Reading the interface between a minibinder and a BrnT family toxin

The target is a bacterial toxin of the BrnT family, the toxic partner in a toxin-antitoxin pair. Its binding site here combines one face of a helix with neighbouring strands and a short loop.

Target sequence: MEFEWDEKKAVLNYRKHKIKFEDAIHIFLRFTLEWEDNRHDYGESRFIALGTFDGRVVCCVYTDRGDVRRIISAWKADSHEQRTYYTALSRYAAQGEDGLDGV

Starting minibinder, 93 residues: MLEIEIEYGEDKVEADVETDSGREYKVEIEREDDNYFALAERDDGKSMAVLGSPDEKGGFDLVAFGLDEENARFLERILPLIKRAMEYLRRRR

Backbone model:
């Protein structure tokens, strides 16, 4: 999996949200909760991912083109999004495949 | 010594907690379907969660997520409050 982004958008995203795209991509190394972003007609498939980086729950919007994942935005999850993430993580861990120690 | 300000609501228990080191946690405990869920957000934006599933003996099976060394120490100290909050919400179903 290769990652890319528009550098101007990354700078604006950091100014607004204090999340670097270079850091946000690390959420994909662990469990993520993902769904398709249908809020608008973007002319492409966009996805929202909840994951963790450095102990923080992060939201990330991306689109895929082949083997390249393009990062569009990233921000710190609010309390509702964090609850959604941890609920999904708890169900994933309860399947017993890798969750013998809880996380 | 924890400094705790707690508010018991109909559907939610909220606590503001300050530790001896000056760290602040905001804790929210809510019912979710047949389970109970505590979210603790630290003042630096890190978070942890505790899922409580009712057991056969009137207590809870608890699982924690998002632990680091500091959050684990916090959990040990706040766990009695979390259990009481879950019991409170359970009785008000």
């Amino acid at each position: 999996m290769e990652f890319e982004w528009d550098e101007k958008k990354a700078v604006l995203n950091y100014r607004k949200h204090k999340i670097k795209f270079e850091d946000a991509i690390h959420i994909f190394l662990r469990f993520t909760l993902e769904w398709e972003d249908n809020r608008h007609d973007y002319g492409e498939s966009r996805f929202i991912a909840l994951g963790t980086f450095d102990g923080r729950v992060v939201c990330c919007v991306y689109t895929d083109r082949g083997d390249v994942r393009r990062i569009i935005s990233a921000w710190k999850a609010d309390s509702h999004e964090q609850r959604t993430y941890y609920t999904a993580l708890s169900r994933y861990a309860a399947q017993g495949e890798d969750g013998l120690d809880g996380v | 010594m924890l400094e705790i300000e707690i508010e018991y609501g109909e559907d939610k228990v909220e606590a503001d907690v300050e530790t001896d080191s000056g760290r602040e946690y905001k804790v929210e405990i809510e019912r979710e379907d047949d389970n109970y869920f505590a979210l603790a957000e630290r003042d630096d934006g890190k978070s942890m969660a505790v899922l409580g599933s009712p057991d056969e003996k009137g207590g809870f099976d608890l699982v924690a997520f998002g632990l680091d060394e500091e959050n684990a120490r916090f959990l040990e100290r706040i766990l009695p409050l979390i259990k009481r909050a879950m019991e409170y919400l359970r009785r008000r179903r």

All structures and binding outcomes here come from computed predictions, and none is measured.

In the starting model, the binder lays its sheet against the target helix. Binder F37, L39, A49 and F65 gather around target Y86, while binder E28 and E30 form salt bridges with target R83. The binder's fifth strand runs alongside the target loop at D54 and G55. Mutations always refer to the binder, and each design is compared with its parent, the best design so far.

True or false: S47H strengthens binding to the target.

Prediction: False; binding gets far weaker. In the parent, this fifth-strand serine pairs backbone to backbone with target G55 and hydrogen bonds to target Q82 and Y86. With histidine, the model finds no reliable binding arrangement. A ring may be too large for this spot.

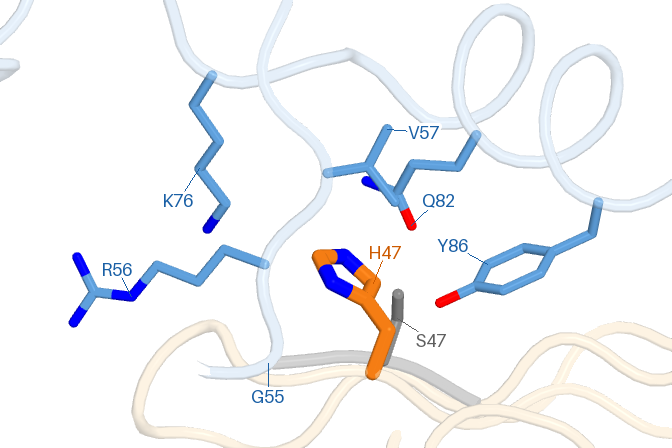
S47H near target G55, Q82 and Y86, with the old side chain gray, the new one orange and target residues blue. These views use one predicted model apiece and draw its polar contacts as dashes; the text counts only contacts that most of the models share.

M48R would impair recognition of the target. True?

Prediction: True, recognition would be severely impaired. Binder M48, also on the fifth strand, only grazes target Y86, yet the arginine design cannot be placed with confidence. So light a contact does not explain the loss.

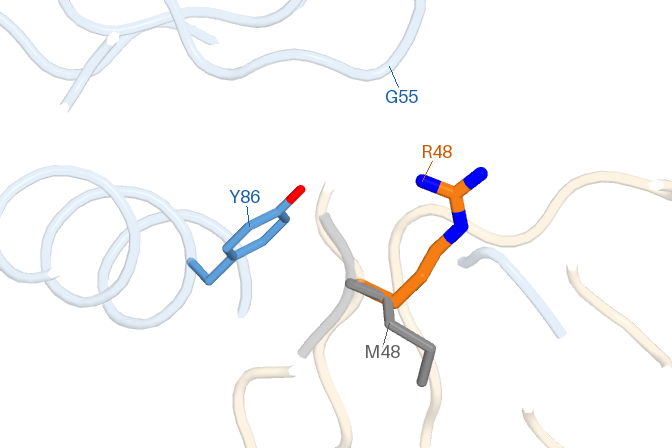
M48R with target G55 and Y86.

Is K46M positive, negative or null for affinity?

Prediction: Strongly negative, most likely. Binder K46 lies against target D54, G55 and R56, forming a salt bridge with the aspartate. Methionine is similarly long but uncharged, and no dependable complex emerges. The missing salt bridge is a plausible cause.

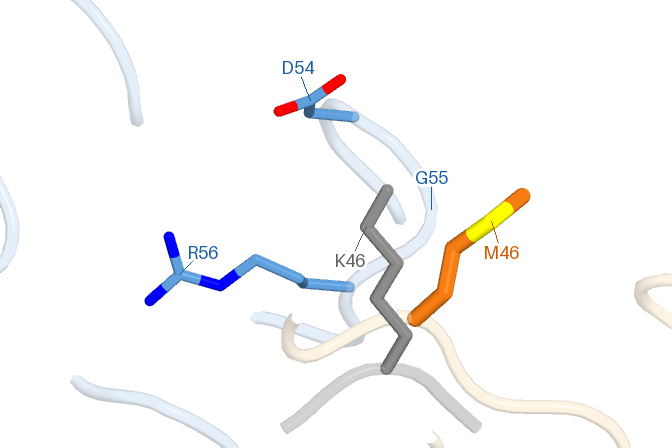
K46M with target D54, G55 and R56.

Should the K46E design bind worse than the parent?

Prediction: Yes, far worse. Binder K46 sits near the like charge of target R56, so reversing its charge could relieve a repulsion. But glutamate would also face acidic target D54, and the binding arrangement becomes uncertain. Together with K46M, this suggests that pairing with the aspartate matters more than avoiding the arginine.

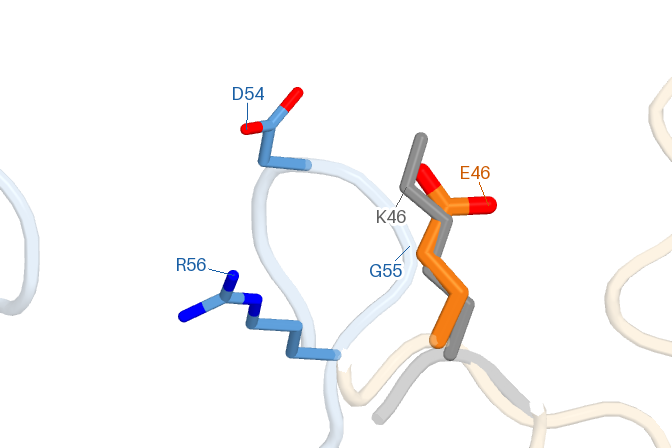
K46E with target D54, G55 and R56.

The E41Y design is a better binder than the parent. Agree or disagree?

Prediction: Disagree; it should bind much worse. Binder E41, on the fourth strand, forms a salt bridge with target K76. Tyrosine replaces that negative charge with a bulky neutral ring, which may be why no convincing complex forms.

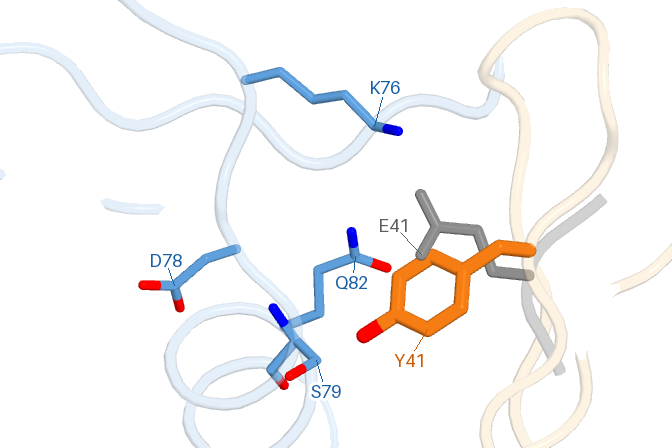
E41Y with target K76, S79 and Q82.

True or false: E41R strengthens binding.

Prediction: False; binding weakens sharply, and the binder has no trustworthy placement. Arginine would put a positive charge beside target K76, presumably turning attraction into repulsion.

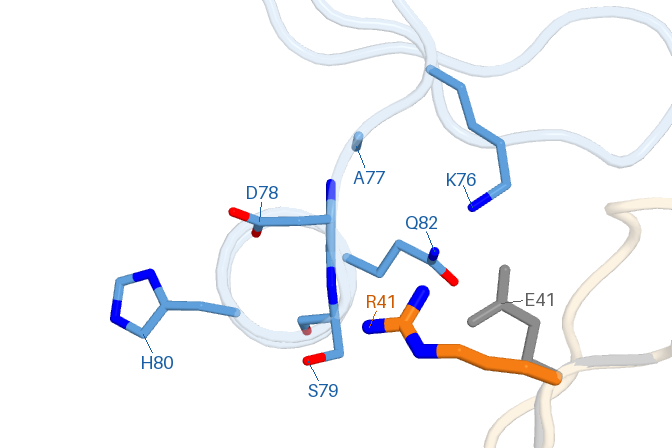
E41R laid onto the parent's pose, with target K76, S79 and Q82.

Combining E30D, E41Y and L51F would impair recognition. True?

Prediction: True, and heavily, with no reliable complex. E30D shortens a side chain paired with target R83, E41Y removes the charge facing target K76, and L51F enlarges a residue that brushes target S90. E41Y is already damaging alone, so this says little about the other two.

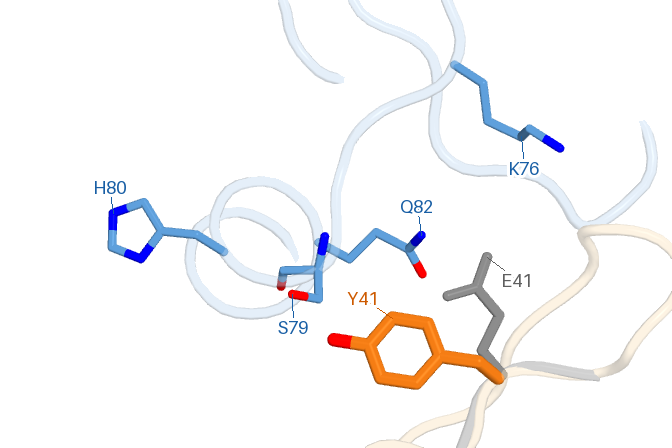
E41Y from the combined design, with target K76, S79 and Q82.

Are E28Y, K46W and S47V together positive, negative or null for affinity?

Prediction: Very negative, most likely. The aromatic replacements remove charges that pair with target R83 and D54, and valine lacks the serine hydroxyl beside target Q82 and Y86. The model cannot settle on a binding arrangement, and no single mutation can be blamed.

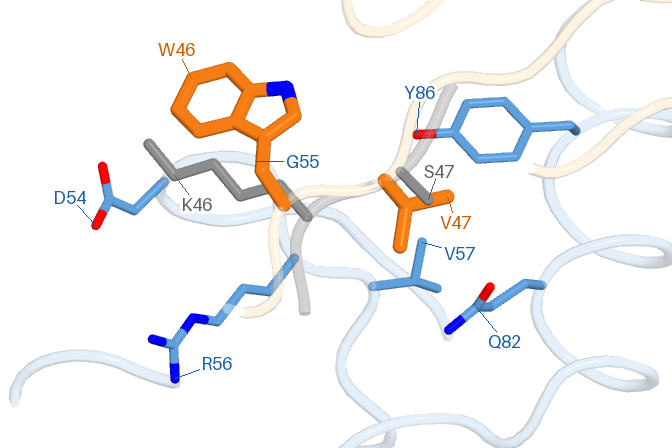
S47V and K46W with target D54, G55, Q82 and Y86.

Should the G45L design bind worse than the parent?

Prediction: No, it should bind better. Glycine at this fifth-strand position hardly reaches target R56 and K76, whereas leucine rests against both. Arginine and lysine have long hydrocarbon stems beneath their charges, which probably suit a nonpolar neighbour. Elsewhere, binder E41 gains a hydrogen bond to target Q82 and binder F65 reaches target A93, while binder E32 loses its hydrogen bond to target T87. G45L is carried forward.

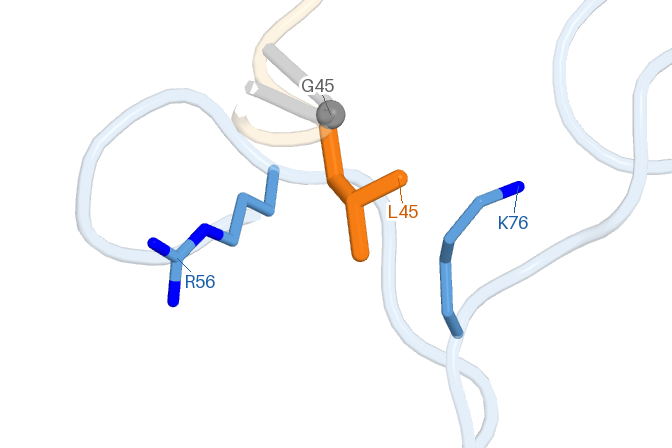
G45L with target R56 and K76.

The E41D design binds better than this new parent. Agree or disagree?

Prediction: Disagree; it should bind worse. Aspartate keeps both the salt bridge to target K76 and the hydrogen bond to target Q82. However, binder S47 loses its backbone hydrogen bond to target Y86, and binder F65 leaves target A93. A shorter side chain may hold the same partners only at a cost to the fit elsewhere.

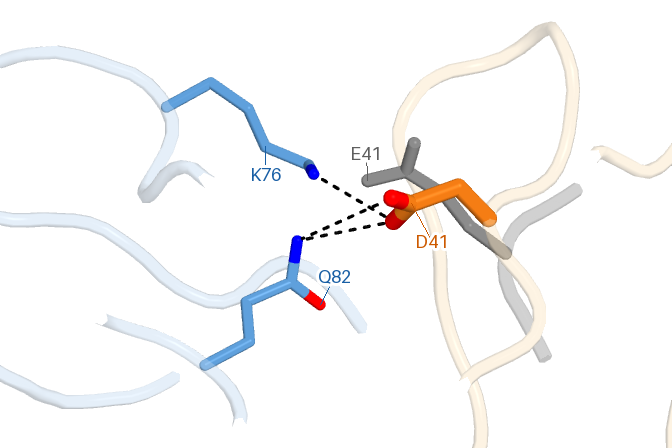
E41D with target K76 and Q82.

True or false: N35E strengthens binding.

Prediction: True, binding improves. Neither asparagine nor glutamate at this fourth-strand position makes a consistent contact with the target, so the contacts leave the gain unexplained. N35E joins G45L in the parent.

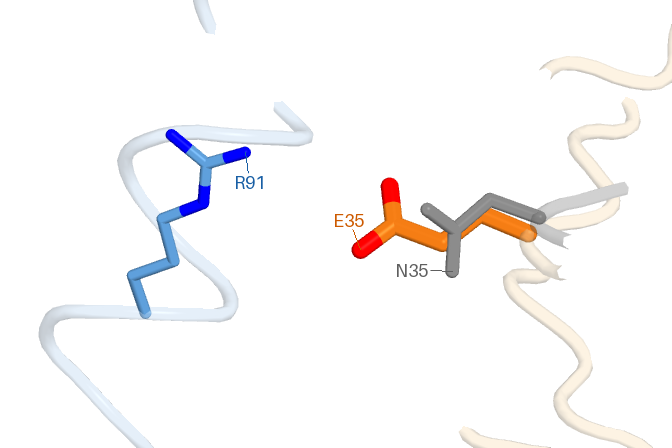
N35E with target R91.

G66A would impair recognition. True?

Prediction: True, recognition would suffer greatly. This loop glycine skims target Y86, whereas alanine skims target G102 and V103 as the binder shifts position. Binder E32 and L67 now lean on target R83 and G55 respectively, but binder K46 loses its packing against target R56, and binder F65 leaves target A93. The loop may need the small size or backbone freedom of glycine.

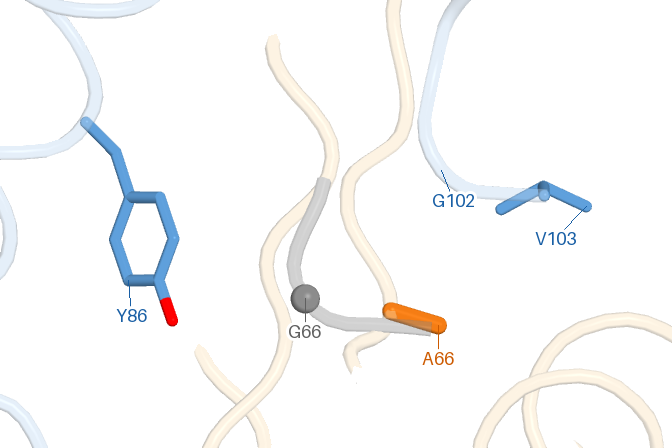
G66A with target Y86, G102 and V103.

With G45L and N35E in place, is E41R positive, negative or null for affinity?

Prediction: Strongly negative, most likely. The parent's glutamate engages target K76 and Q82, and arginine again leaves no credible complex. The gains elsewhere apparently cannot offset reversing this charge.

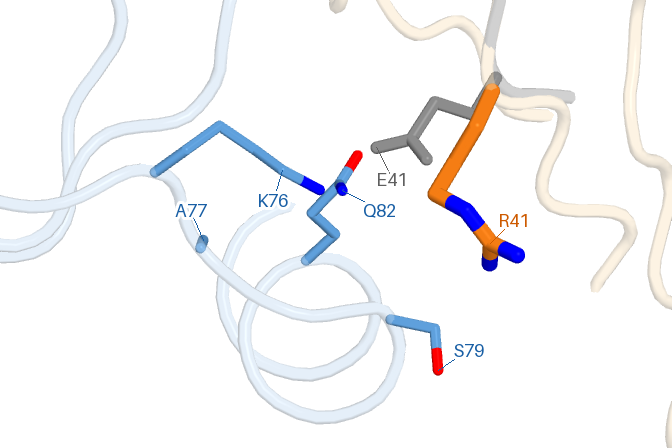
E41R laid onto the parent's pose, with target K76, S79 and Q82.

Should a design with E35N, F65H and A72L bind worse than the parent?

Prediction: Yes, much worse, and its placement is uncertain. E35N undoes an earlier gain. F65H puts a more polar ring on the sixth strand, where phenylalanine covers target Y86, L89, S90 and A93. A72L enlarges a binder helix residue with no lasting target contact. Their separate effects cannot be read from this design.

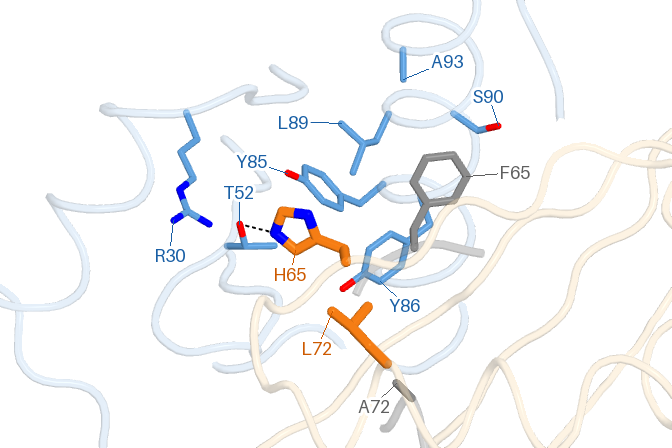
F65H and A72L with target Y86, L89, S90 and A93.

The L45Q design is a better binder than the parent. Agree or disagree?

Prediction: Disagree; it should bind far worse. Glutamine still lies against target R56 and K76, but binder E41 loses its hydrogen bond to target Q82. That bond is also absent with glycine here, which suggests that the position needs nonpolar character as well as reach.

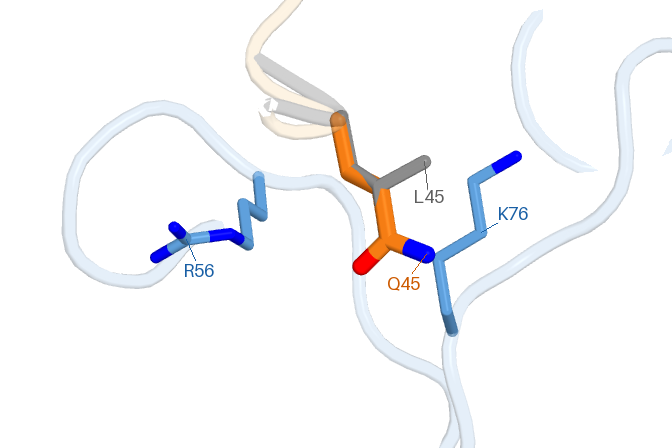
L45Q with target R56 and K76.

True or false: F65H, R77Q and M86F together strengthen binding.

Prediction: True, binding improves. Histidine stays against target Y86, L89 and S90, gives up target A93, and adds a hydrogen bond to target S90. A ring with polar nitrogens plausibly suits a greasy patch containing a serine. Binder positions 77 and 86 lie in the helix and make no regular target contact before or after. Because F65H also appears in an earlier design that fares poorly, and is never isolated, the credit belongs to the set. All three mutations are carried forward.

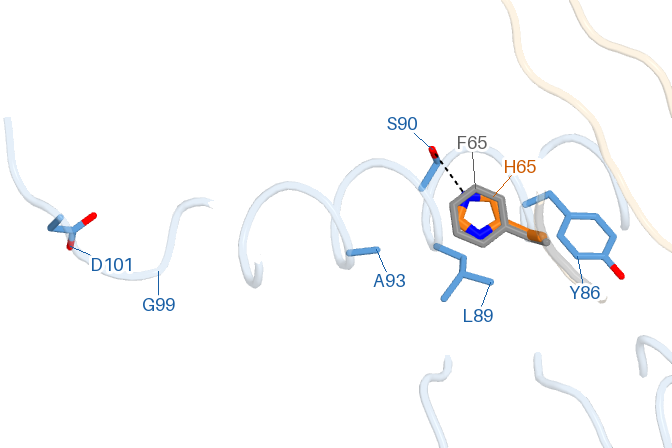
F65H with target Y86, L89, S90 and A93.

Combining E35D, S47V and H65F would impair recognition. True?

Prediction: True, drastically, with no dependable binding arrangement. E35D shortens a residue that now lightly touches target R83. S47V removes the hydroxyl near target Q82 and Y86, and H65F removes the hydrogen-bonding partner of target S90. Any of these could contribute.

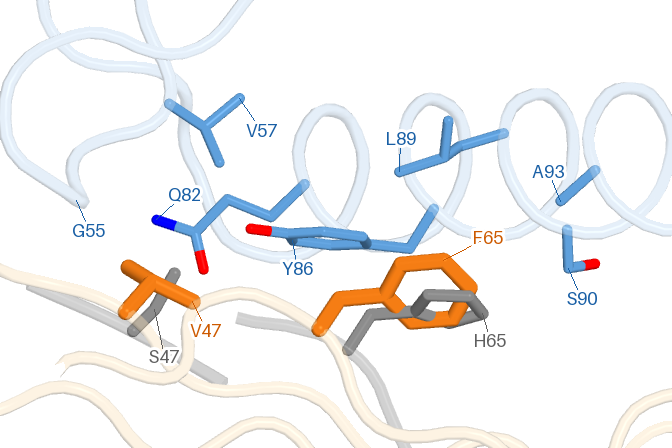
H65F and S47V with target G55, Q82, Y86 and S90.

Is L39I positive, negative or null for affinity?

Prediction: Very negative, most likely. On the fourth strand, leucine meets target S79, Q82 and Y86, while isoleucine trades target S79 for R83. Binder L51 comes to rest on target Y86, but binder F37 loses its packing there, as does binder E30 on target R83. Moving the side-chain branch closer to the backbone seems enough to disturb the neighbours.

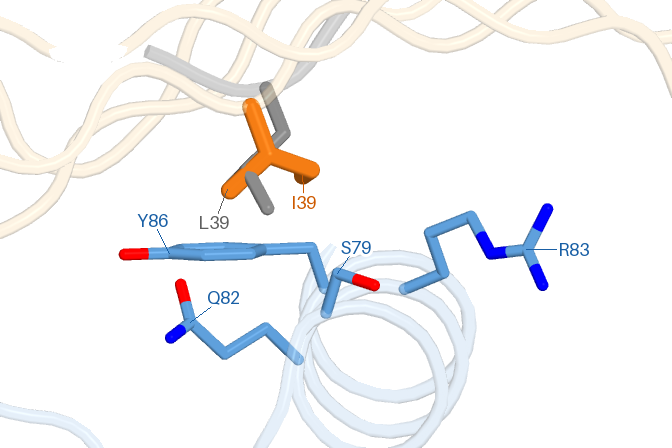
L39I with target S79, Q82, R83 and Y86.

Should a design with K26E, E32V and S47V bind worse than the parent?

Prediction: Yes, far worse. On the third strand, binder position 26 has no persistent target contact either way, while E32V swaps a salt bridge with target R83 for simple packing. Binder V47 keeps the backbone pairing with target G55 and touches target Q82, but the hydrogen bonds to target Q82 and Y86 vanish. The binder shifts: its F37 moves from target Y86 to T87, and its L39 and E41 lose their hold on target Q82. Lost polar contacts are a likely cause, though the mutations are not tested separately.

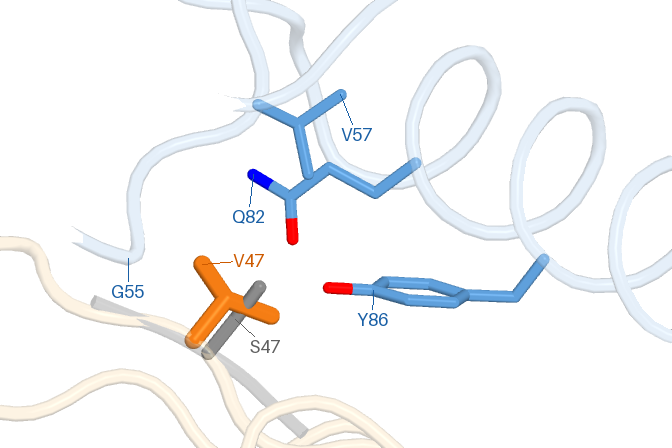
S47V with target G55, V57, Q82 and Y86.

The best design overall carries N35E, G45L, F65H, R77Q and M86F. It is predicted to bind far better than the starting design, and its interface is modelled with confidence.

Final sequence: MLEIEIEYGEDKVEADVETDSGREYKVEIEREDDEYFALAERDDLKSMAVLGSPDEKGGFDLVAHGLDEENARFLEQILPLIKRAFEYLRRRR

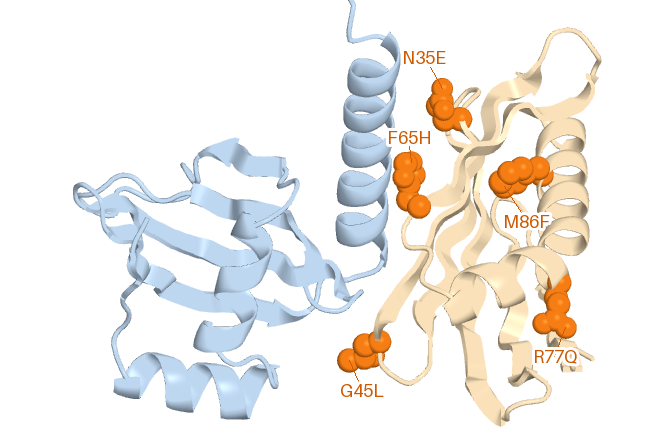
The whole final complex, with the target pale blue, the binder pale orange and side chains that differ from the start as orange spheres.

Against this target, the predictions favor a closely fitted nonpolar centre with polar partners around it. Binder F37, L39 and A49 surround target Y86, with leucine preferred to isoleucine at binder position 39. A ring at binder position 65 extends the patch to target L89 and S90, and histidine serves well there when accompanied by R77Q and M86F.

Around that centre, the favored binder has glutamate at 41 for target K76 and Q82, leucine at 45 against target R56 and K76, and lysine at 46 for target D54. Its serine at 47 hydrogen bonds to target Q82 and Y86 while its backbone pairs with target G55. Binder E30 and E32 complement target R83, and binder E35 helps for reasons the contacts do not reveal.

The predictions argue against removing or reversing the binder's charges at 41 and 46, shortening its E41, making its L45 polar or enlarging its S47. They also favor keeping binder M48 and G66, since even residues that scarcely meet the target can be costly to change.